# Fitting a nanobody to a bAvd-like domain

Our target is a bAvd-like domain-containing protein, possibly just one domain of it. The site is a mostly helical surface, with aromatic and aliphatic side chains among a few charged ones.

Here is the target: MAIHTQLPIYRAAYALLDTVTDVVKNMPRDFKRTIGEKITIECIDIMVLVFRANVAADKSPHLAELLERLQVIELLLRLGMDKRLIARAAYAGAIEQTTSIGKQANGWKKSTERRPLHEGQGRHD

And here is our starting nanobody: EVQLVESGGGLVQPGRSLTLSCAASGFTSNPYFSGWYRQAPGKQRELVAAIIKGITTYADSVKGRFTISRDNAKNSIYLQMNSLRPEDTALYYCAALADPDHPDDIYWGQGTQVTVSS

Here is the predicted structure of the unmutated complex.
């Protein structure tokens, strides 16, 4: 039996992993084994956190961790570009993807945190 | 039609090994995601090990003890579990994402019970 996932964030995270795999393939060998491997592992961890959030009753810790790892990914991508290990066009594409993932993760996190008891809590005018 | 059937669970003593198998059918290509989850009584289901684009990843609690693999010729996903502990006792589920154009179609097996007790 298939179980629904949050489709847009899954697609964005997978697209980022795909982008990063291509970027790392083009790095000099020593940087593949250092910066490249680290970025790749962080992108895998993003995917893992999406899958964990999907099955968790309390999704906020997983989504908070995901947002933190996105910042690490963006830092490493920026470092890669500054050291000319990543072409500027590839960097720009990857940042569009991390931005999309971040917006979706933050929205998902907020939706799980608000209005736990609608009738007993909200202000109405 | 996609189906996943787990086998290989059982009762074992601490420190022993088990291999779980997941027979997959109905996939037209290698899945983008293949994974093993587990659920202990009273706990949430957790991802134990996964293969994503050929890269393996593990929960911290099983790193160095468990190994996930896939045999494309047999359409099978394996979990080698070494140095088993009582804390590994759970119902283990195989999961796979078959179609990248339908990512909401993560498929699950029925689960196989692993019990580790002295």
């Amino acid at each position: 039996m298939a179980i629904h996932t949050q489709l847009p964030i899954y697609r964005a995270a997978y697209a980022l992993l795909d982008t990063v795999t291509d970027v790392v393939k083009n790095m000099p060998r020593d940087f593949k084994r250092t910066i490249g491997e680290k970025i790749t592992i962080e992108c895998i961890d993003i995917m893992v956190l999406v899958f964990r959030a999907n099955v968790a009753a309390d999704k906020s810790p997983h989504l908070a961790e995901l947002l933190e790892r996105l910042q690490v990914i963006e830092l490493l991508l920026r470092l890669g570009m500054d050291k000319r290990l990543i072409a500027r066009a590839a960097y720009a594409g990857a940042i569009e993807q991390t931005t999309s993932i971040g917006k979706q993760a933050n929205g998902w996190k907020k939706s799980t945190e608000r209005r736990p008891l609608h009738e007993g809590q909200g202000r109405h005018d | 039609e996609v189906q996943l059937v787990e086998s290989g669970g059982g009762l074992v003593q601490p420190g022993r090994s088990l291999t779980l198998s997941c027979a997959a059918s109905g996939f037209t290509s290698n899945p983008y995601f293949s994974g093993w989850y587990r659920q202990a009584p009273g706990k949430q289901r957790e991802l134990v090990a996964a293969i994503i684009k050929g890269i393996t990843t593990y929960a911290d609690s099983v790193k160095g003890r468990f190994t996930i693999s896939r045999d494309n010729a047999k359409n099978s996903i394996y979990l080698q579990m070494n140095s088993l502990r009582p804390e590994d006792t759970a119902l283990y589920y195989c999961a796979a994402l078959a179609d990248p154009d339908h990512p909401d179609d993560i498929y699950w097996g029925q689960g196989t019970q692993v019990t580790v007790s002295s």

Numbering runs sequentially along each chain, without an antibody scheme. The structures and effects we will discuss are all computed rather than measured. Each variant is built on the best design so far, which we call the reference.

## 1. F33->Q + D101->E

We begin with F33, in the binder's CDR1 loop, which rests on target F51, and D101, in CDR3, which grazes target R11. In the prediction, these mutations seem to hurt binding. No reliable placement emerges, perhaps because polar glutamine poorly replaces an aromatic ring.

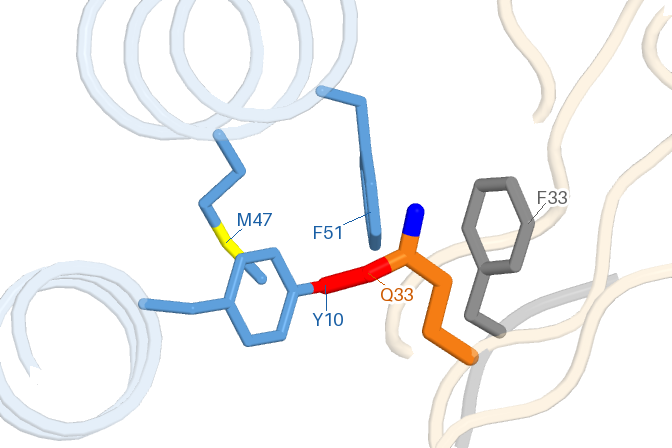
F33->Q, with the old side chain gray, the new one orange, and target Y10, M47 and F51 blue. These views use one predicted model apiece and draw its polar contacts as dashes; the text counts only contacts that most of the models share.

## 2. D104->L + Y107->I

In CDR3, D104 skims the target's N-terminal stretch and Y107 meets its A2. The predicted bond with the target is weaker than in the reference. The complex is too uncertain to tell us why.

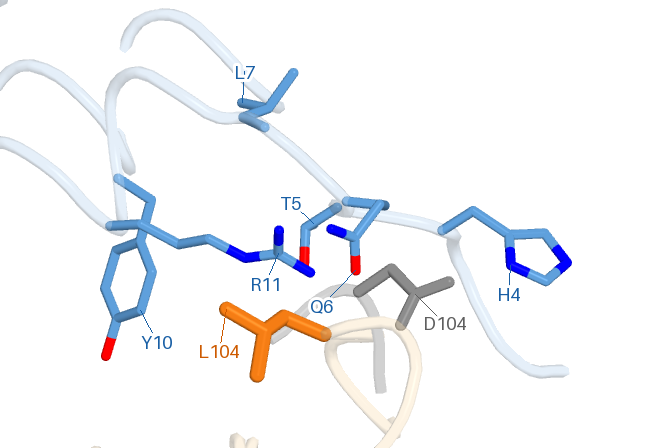
D104->L beside target T5, Q6, L7 and R11.

## 3. Y32->M + T56->A

CDR1's Y32 lies against target Y14, while CDR2's T56 has no lasting contact. The modelled grip tightens greatly, and this becomes our reference. M32 reaches both target Y10 and Y14, and binder K53 now presses against its salt-bridge partner, target D18. Flexible methionine may fit the rings better, though we cannot separate the two mutations.

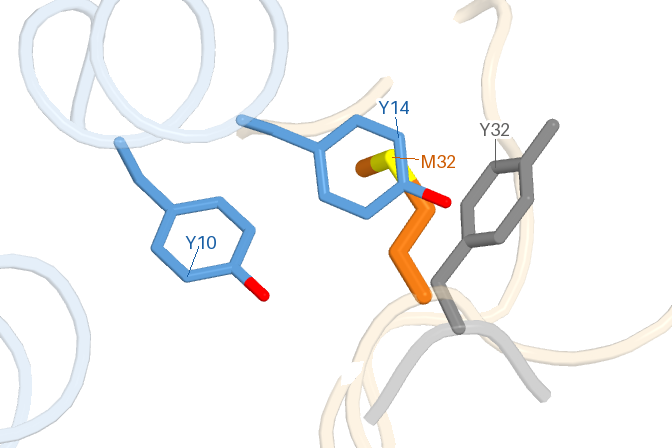
Y32->M beside target Y10 and Y14.

## 4. M32->F + P103->I

M32 touches those two tyrosines, and CDR3's P103 brushes target R11. The pair renders the binder less potent in predicted binding. F32 adds target M47, I103 meets target Y10, and P100 meets target Y14, but K53 lets go of target D18. Losing proline's rigidity may outweigh the added packing.

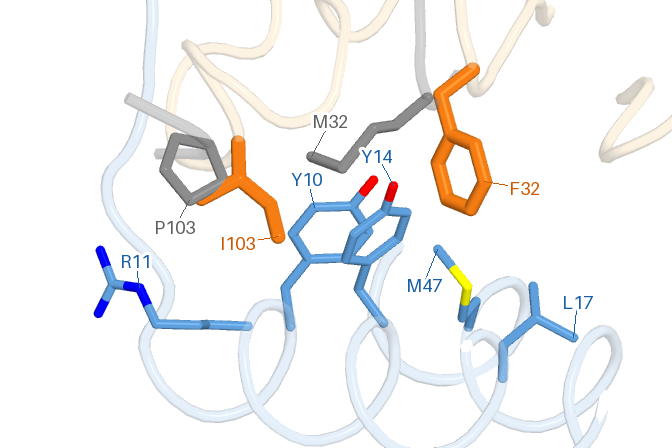
P103->I and M32->F with target Y10, Y14 and M47.

## 5. I52->V + D105->G

CDR2's I52 leans on target M47, while CDR3's D105 has no steady partner. We expect this variant to lose affinity. The binder docks differently, with V52 against target L17, T21 and I44. A shorter side chain or a floppier loop could be responsible.

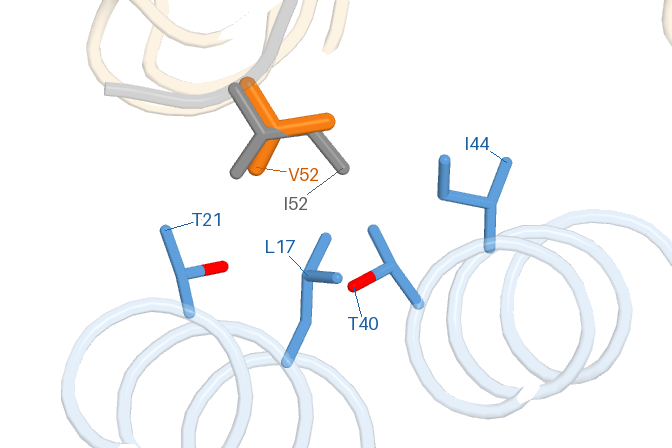
I52->V near target L17, T21 and I44, with the old binder overlaid on the new arrangement.

## 6. F33->I + I52->M

Here we change the residues resting on target F51 and M47, respectively. This seems to hurt predicted binding badly, and no dependable docking emerges. Both replacements are hydrophobic, so shape probably matters too.

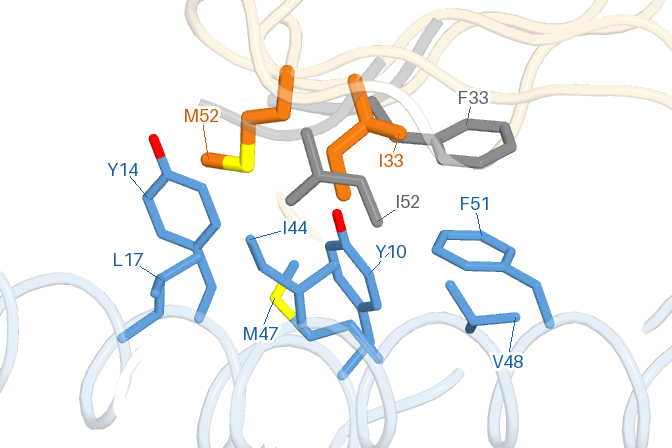
I52->M and F33->I near target I44, M47 and F51, with the variant overlaid on the earlier arrangement.

## 7. F33->Y + K53->N

F33 sits on target F51, while CDR2's K53 lies along target Y14 and L17 and pairs with its D18. The computed bond is weaker than the reference's. The binder shifts, gaining contacts through R45 and D104. Y33 keeps target F51, but N53 only skims the surface, so a short, neutral side chain may serve poorly here.

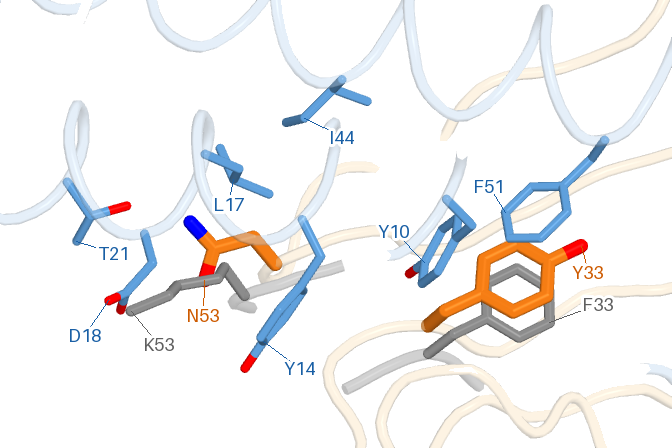
K53->N and F33->Y with target Y14, L17, D18 and F51.

## 8. F33->N + D104->V

Again we replace the ring against target F51, now together with D104, which touches target Q6. The predicted grip loosens. N33 hydrogen-bonds to target Y10, and V104 gains a backbone hydrogen bond with target L7 and contact with its R11. These gains may not repay the lost aromatic packing.

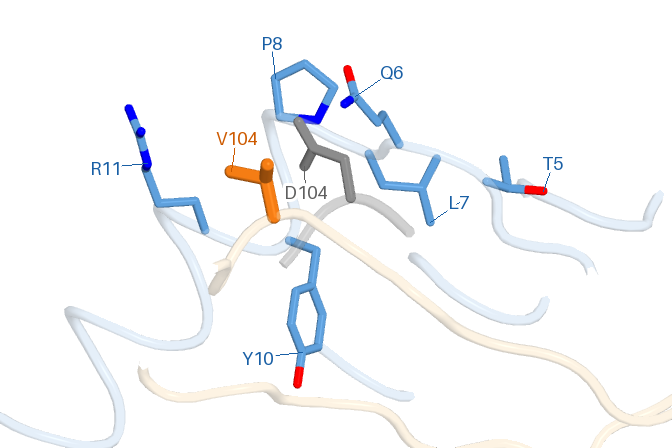
D104->V beside target Q6, L7 and R11.

## 9. M32->Q + F33->G

Together, these CDR1 neighbours cover target Y10, Y14 and F51. The mutations render the binder less potent in modelled binding. Q32 keeps only target Y14, and G33 has no stable contact. Binder L97 and A98 take up target F51 and Y10, apparently without making up for the missing hydrophobic bulk.

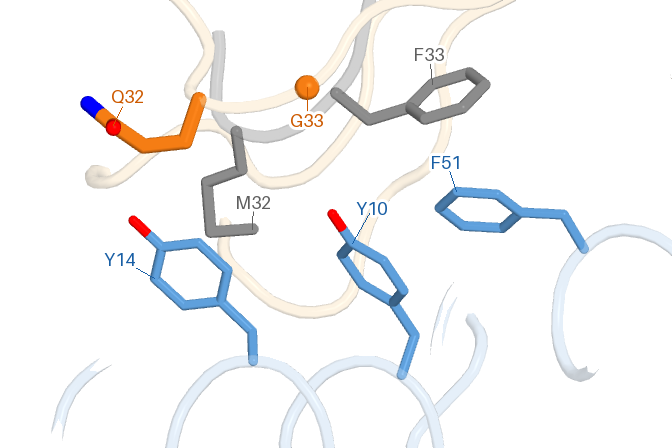
M32->Q and F33->G with target Y10, Y14 and F51.

## 10. K53->R + D104->N

K53 holds the salt bridge to target D18, and D104 meets target Q6. This variant is expected to keep about the same affinity, so the reference stays. R53 preserves the bridge and hydrogen-bonds to target T21, while N104 makes only glancing contact. Another long, positive side chain appears acceptable at 53.

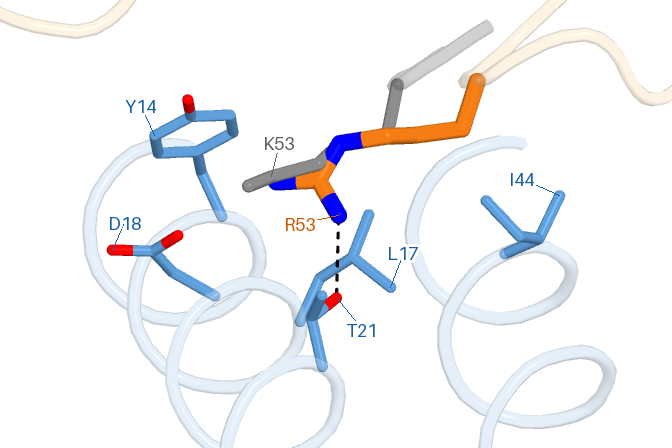
K53->R beside target L17, D18, T21 and I44.

## 11. I55->V + D101->R

CDR2's I55 rests on target I44, and D101 grazes target R11. The changes seem to hurt computed binding severely. With no trustworthy placement, we can only suspect lost packing or charge repulsion.

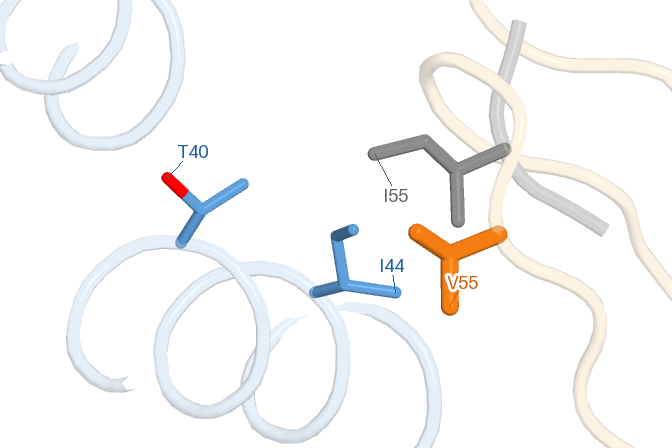
I55->V beside target T40 and I44.

## 12. F33->L + D104->E

We return to the contacts with target F51 and Q6. The predicted bond is far weaker than the reference's. Yet L33 still touches target F51, and E104 gains a salt bridge to target R11 and a backbone hydrogen bond with its L7. The binder shifts, and K53 loses target D18. Perhaps leucine cannot seat the binder as phenylalanine does.

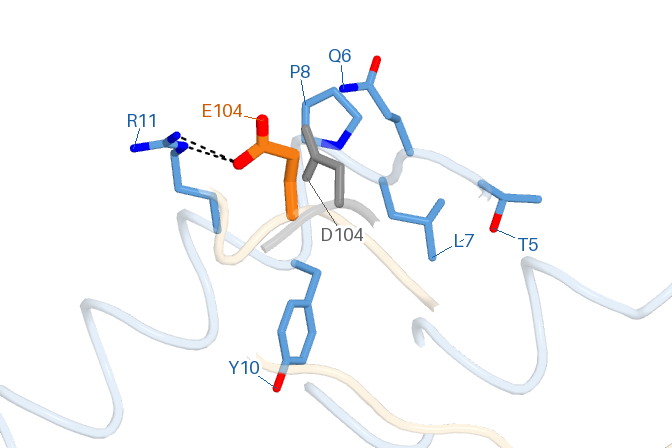
D104->E beside target L7, P8 and R11.

## 13. T57->I + D104->N

CDR2's T57 lies on target V48, and D104 on target Q6. The modelled grip loosens sharply. The binder docks another way, with I57 at target E37 and T40. Since N104 is tolerated in variant 10, suspicion falls on the bulkier I57, without proof.

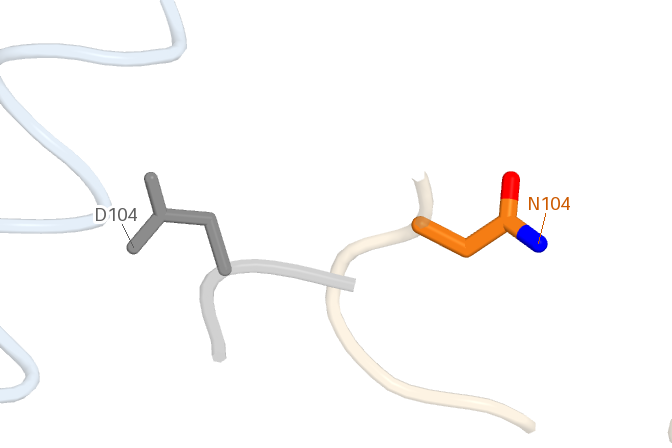
D104->N, with the old binder overlaid on the new arrangement and no target residue near enough to draw.

## 14. I52->T + Y58->F

In CDR2, I52 contacts target M47 and Y58 brushes target R52. The pair renders the binder far less potent in predicted binding. The docking changes, taking T52 to target L17 and T21, and F58 to target E37. Isoleucine's bulk may help hold the original seat.

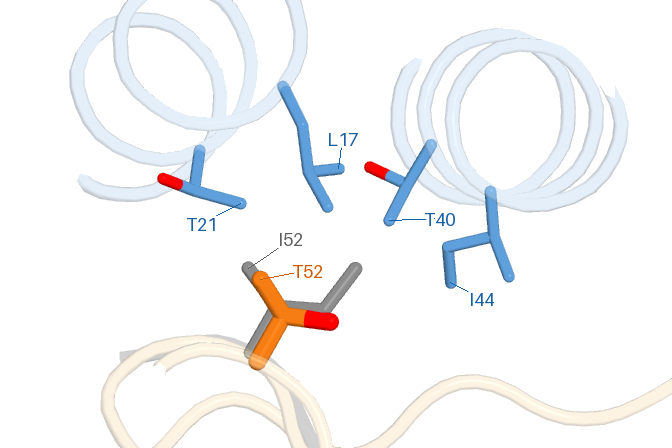
I52->T near target L17, T21 and I44, with the old binder overlaid on the new arrangement.

## 15. M32->F + D101->K

M32 spans target Y10 and Y14, and D101 lightly touches target R11. We expect this variant to gain affinity, and it becomes the reference.

The binder shifts, setting F32 against target Y14, L17 and M47, and K101 against target Y14. The backbone of P100 hydrogen-bonds to target Y10, and framework Q44 to the backbone of target D58. Meanwhile I52 leaves target M47, and K53 loses its salt bridge. Closer packing around target Y14 may explain the gain, but F32 also appears in variant 4, so its value seems to depend on its partner mutation.

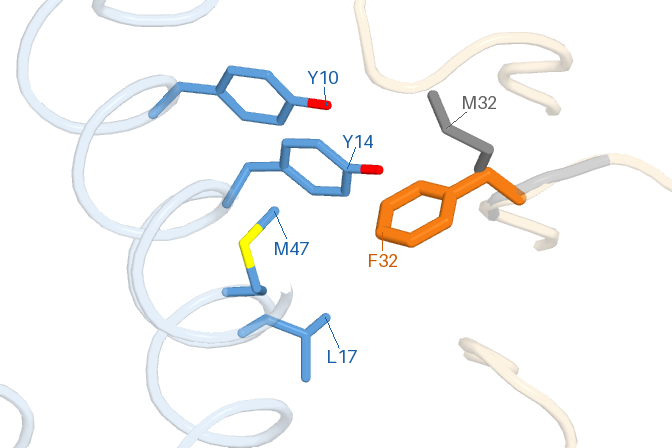
M32->F near target Y14, L17 and M47, with the old binder overlaid on the new arrangement.

## 16. N30->S + P103->I

CDR1's N30 has no regular partner, while P103 now nestles against target L7 and Y10. These mutations seem to hurt predicted binding greatly. I103 trades target L7 for F51, and Q44 loses its hydrogen bond to target D58. As in variant 4, proline may be shaping the loop.

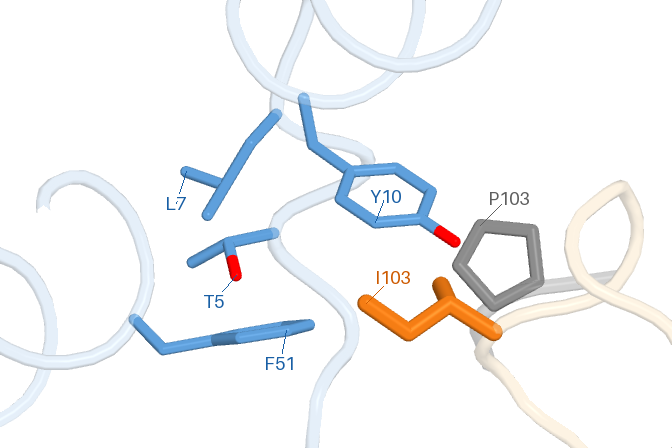
P103->I beside target L7, Y10 and F51.

## 17. Y58->D + P100->I

The backbones of Y58 and P100 hydrogen-bond to target R52 and Y10, respectively, and P100 also rests on target Y14. The computed bond with the target is far weaker than the reference's. No convincing complex forms, possibly because the mutations disturb the loops presenting those backbones.

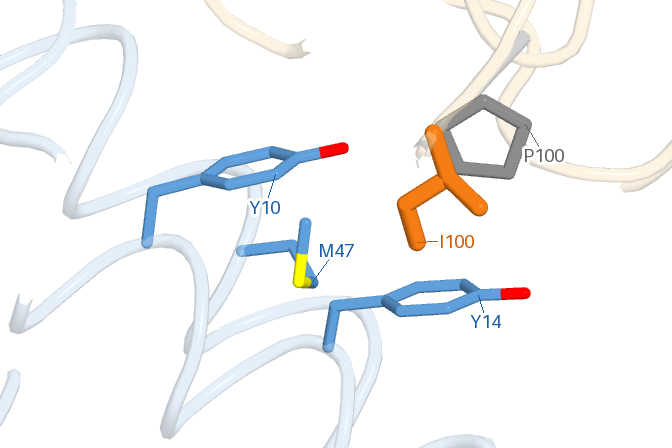
P100->I near target Y10, Y14 and M47, with the variant overlaid on the earlier arrangement.

## 18. F33->M + L97->F

F33 lies against target F51, and CDR3's L97 just reaches target Y10. The predicted grip loosens dramatically. Both new side chains touch target F51, with F97 also on its Y10, but the binder shifts and Q44 loses the target's A56 to D58 loop. Crowding may lever that edge away.

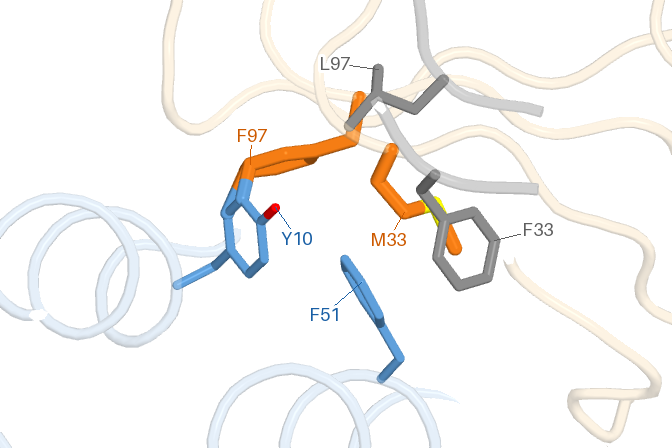
L97->F and F33->M with target Y10 and F51.

## What this target wants

Our best design is variant 15, carrying Y32->F + T56->A + D101->K relative to the start. It is predicted to bind far better than the starting nanobody, with moderate confidence in its interface.

Here is its sequence: EVQLVESGGGLVQPGRSLTLSCAASGFTSNPFFSGWYRQAPGKQRELVAAIIKGIATYADSVKGRFTISRDNAKNSIYLQMNSLRPEDTALYYCAALADPKHPDDIYWGQGTQVTVSS

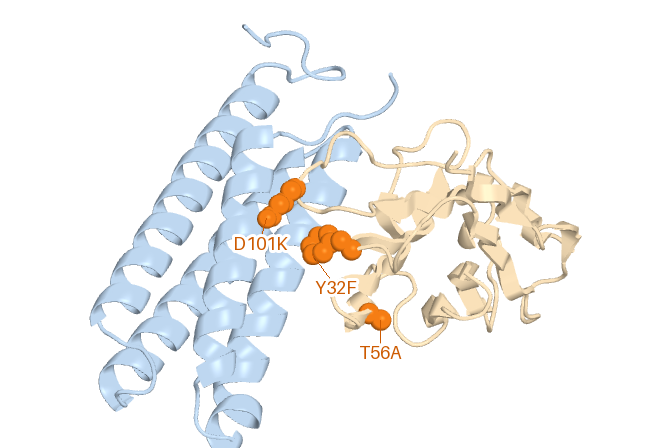
The whole final complex, with the target pale blue, the binder pale orange, and side chains that differ from the start as orange spheres.

Because mutations come in pairs, our lessons about single positions are inferences. The predictions favor close packing around the target's aromatic rings. That means phenylalanine at binder 33 for target F51, methionine or phenylalanine at 32 for target Y14 (the latter together with K101), and prolines at 100 and 103 around target L7, Y10 and Y14.

In CDR2, they favor I52 and I55 against target I44, compact T57 against target V48, and a long, positive side chain at 53 along target L17, though its salt bridge is dispensable. Binder Y58 and the framework's Y37, Q44, R45 and L47 hold the target from R52 to D58.

Finally, the predictions argue against replacing F33, I52 or either of those prolines, since every variant that does so fares worse. They also argue against chasing extra contacts at binder 104 at the expense of the central aromatic fit.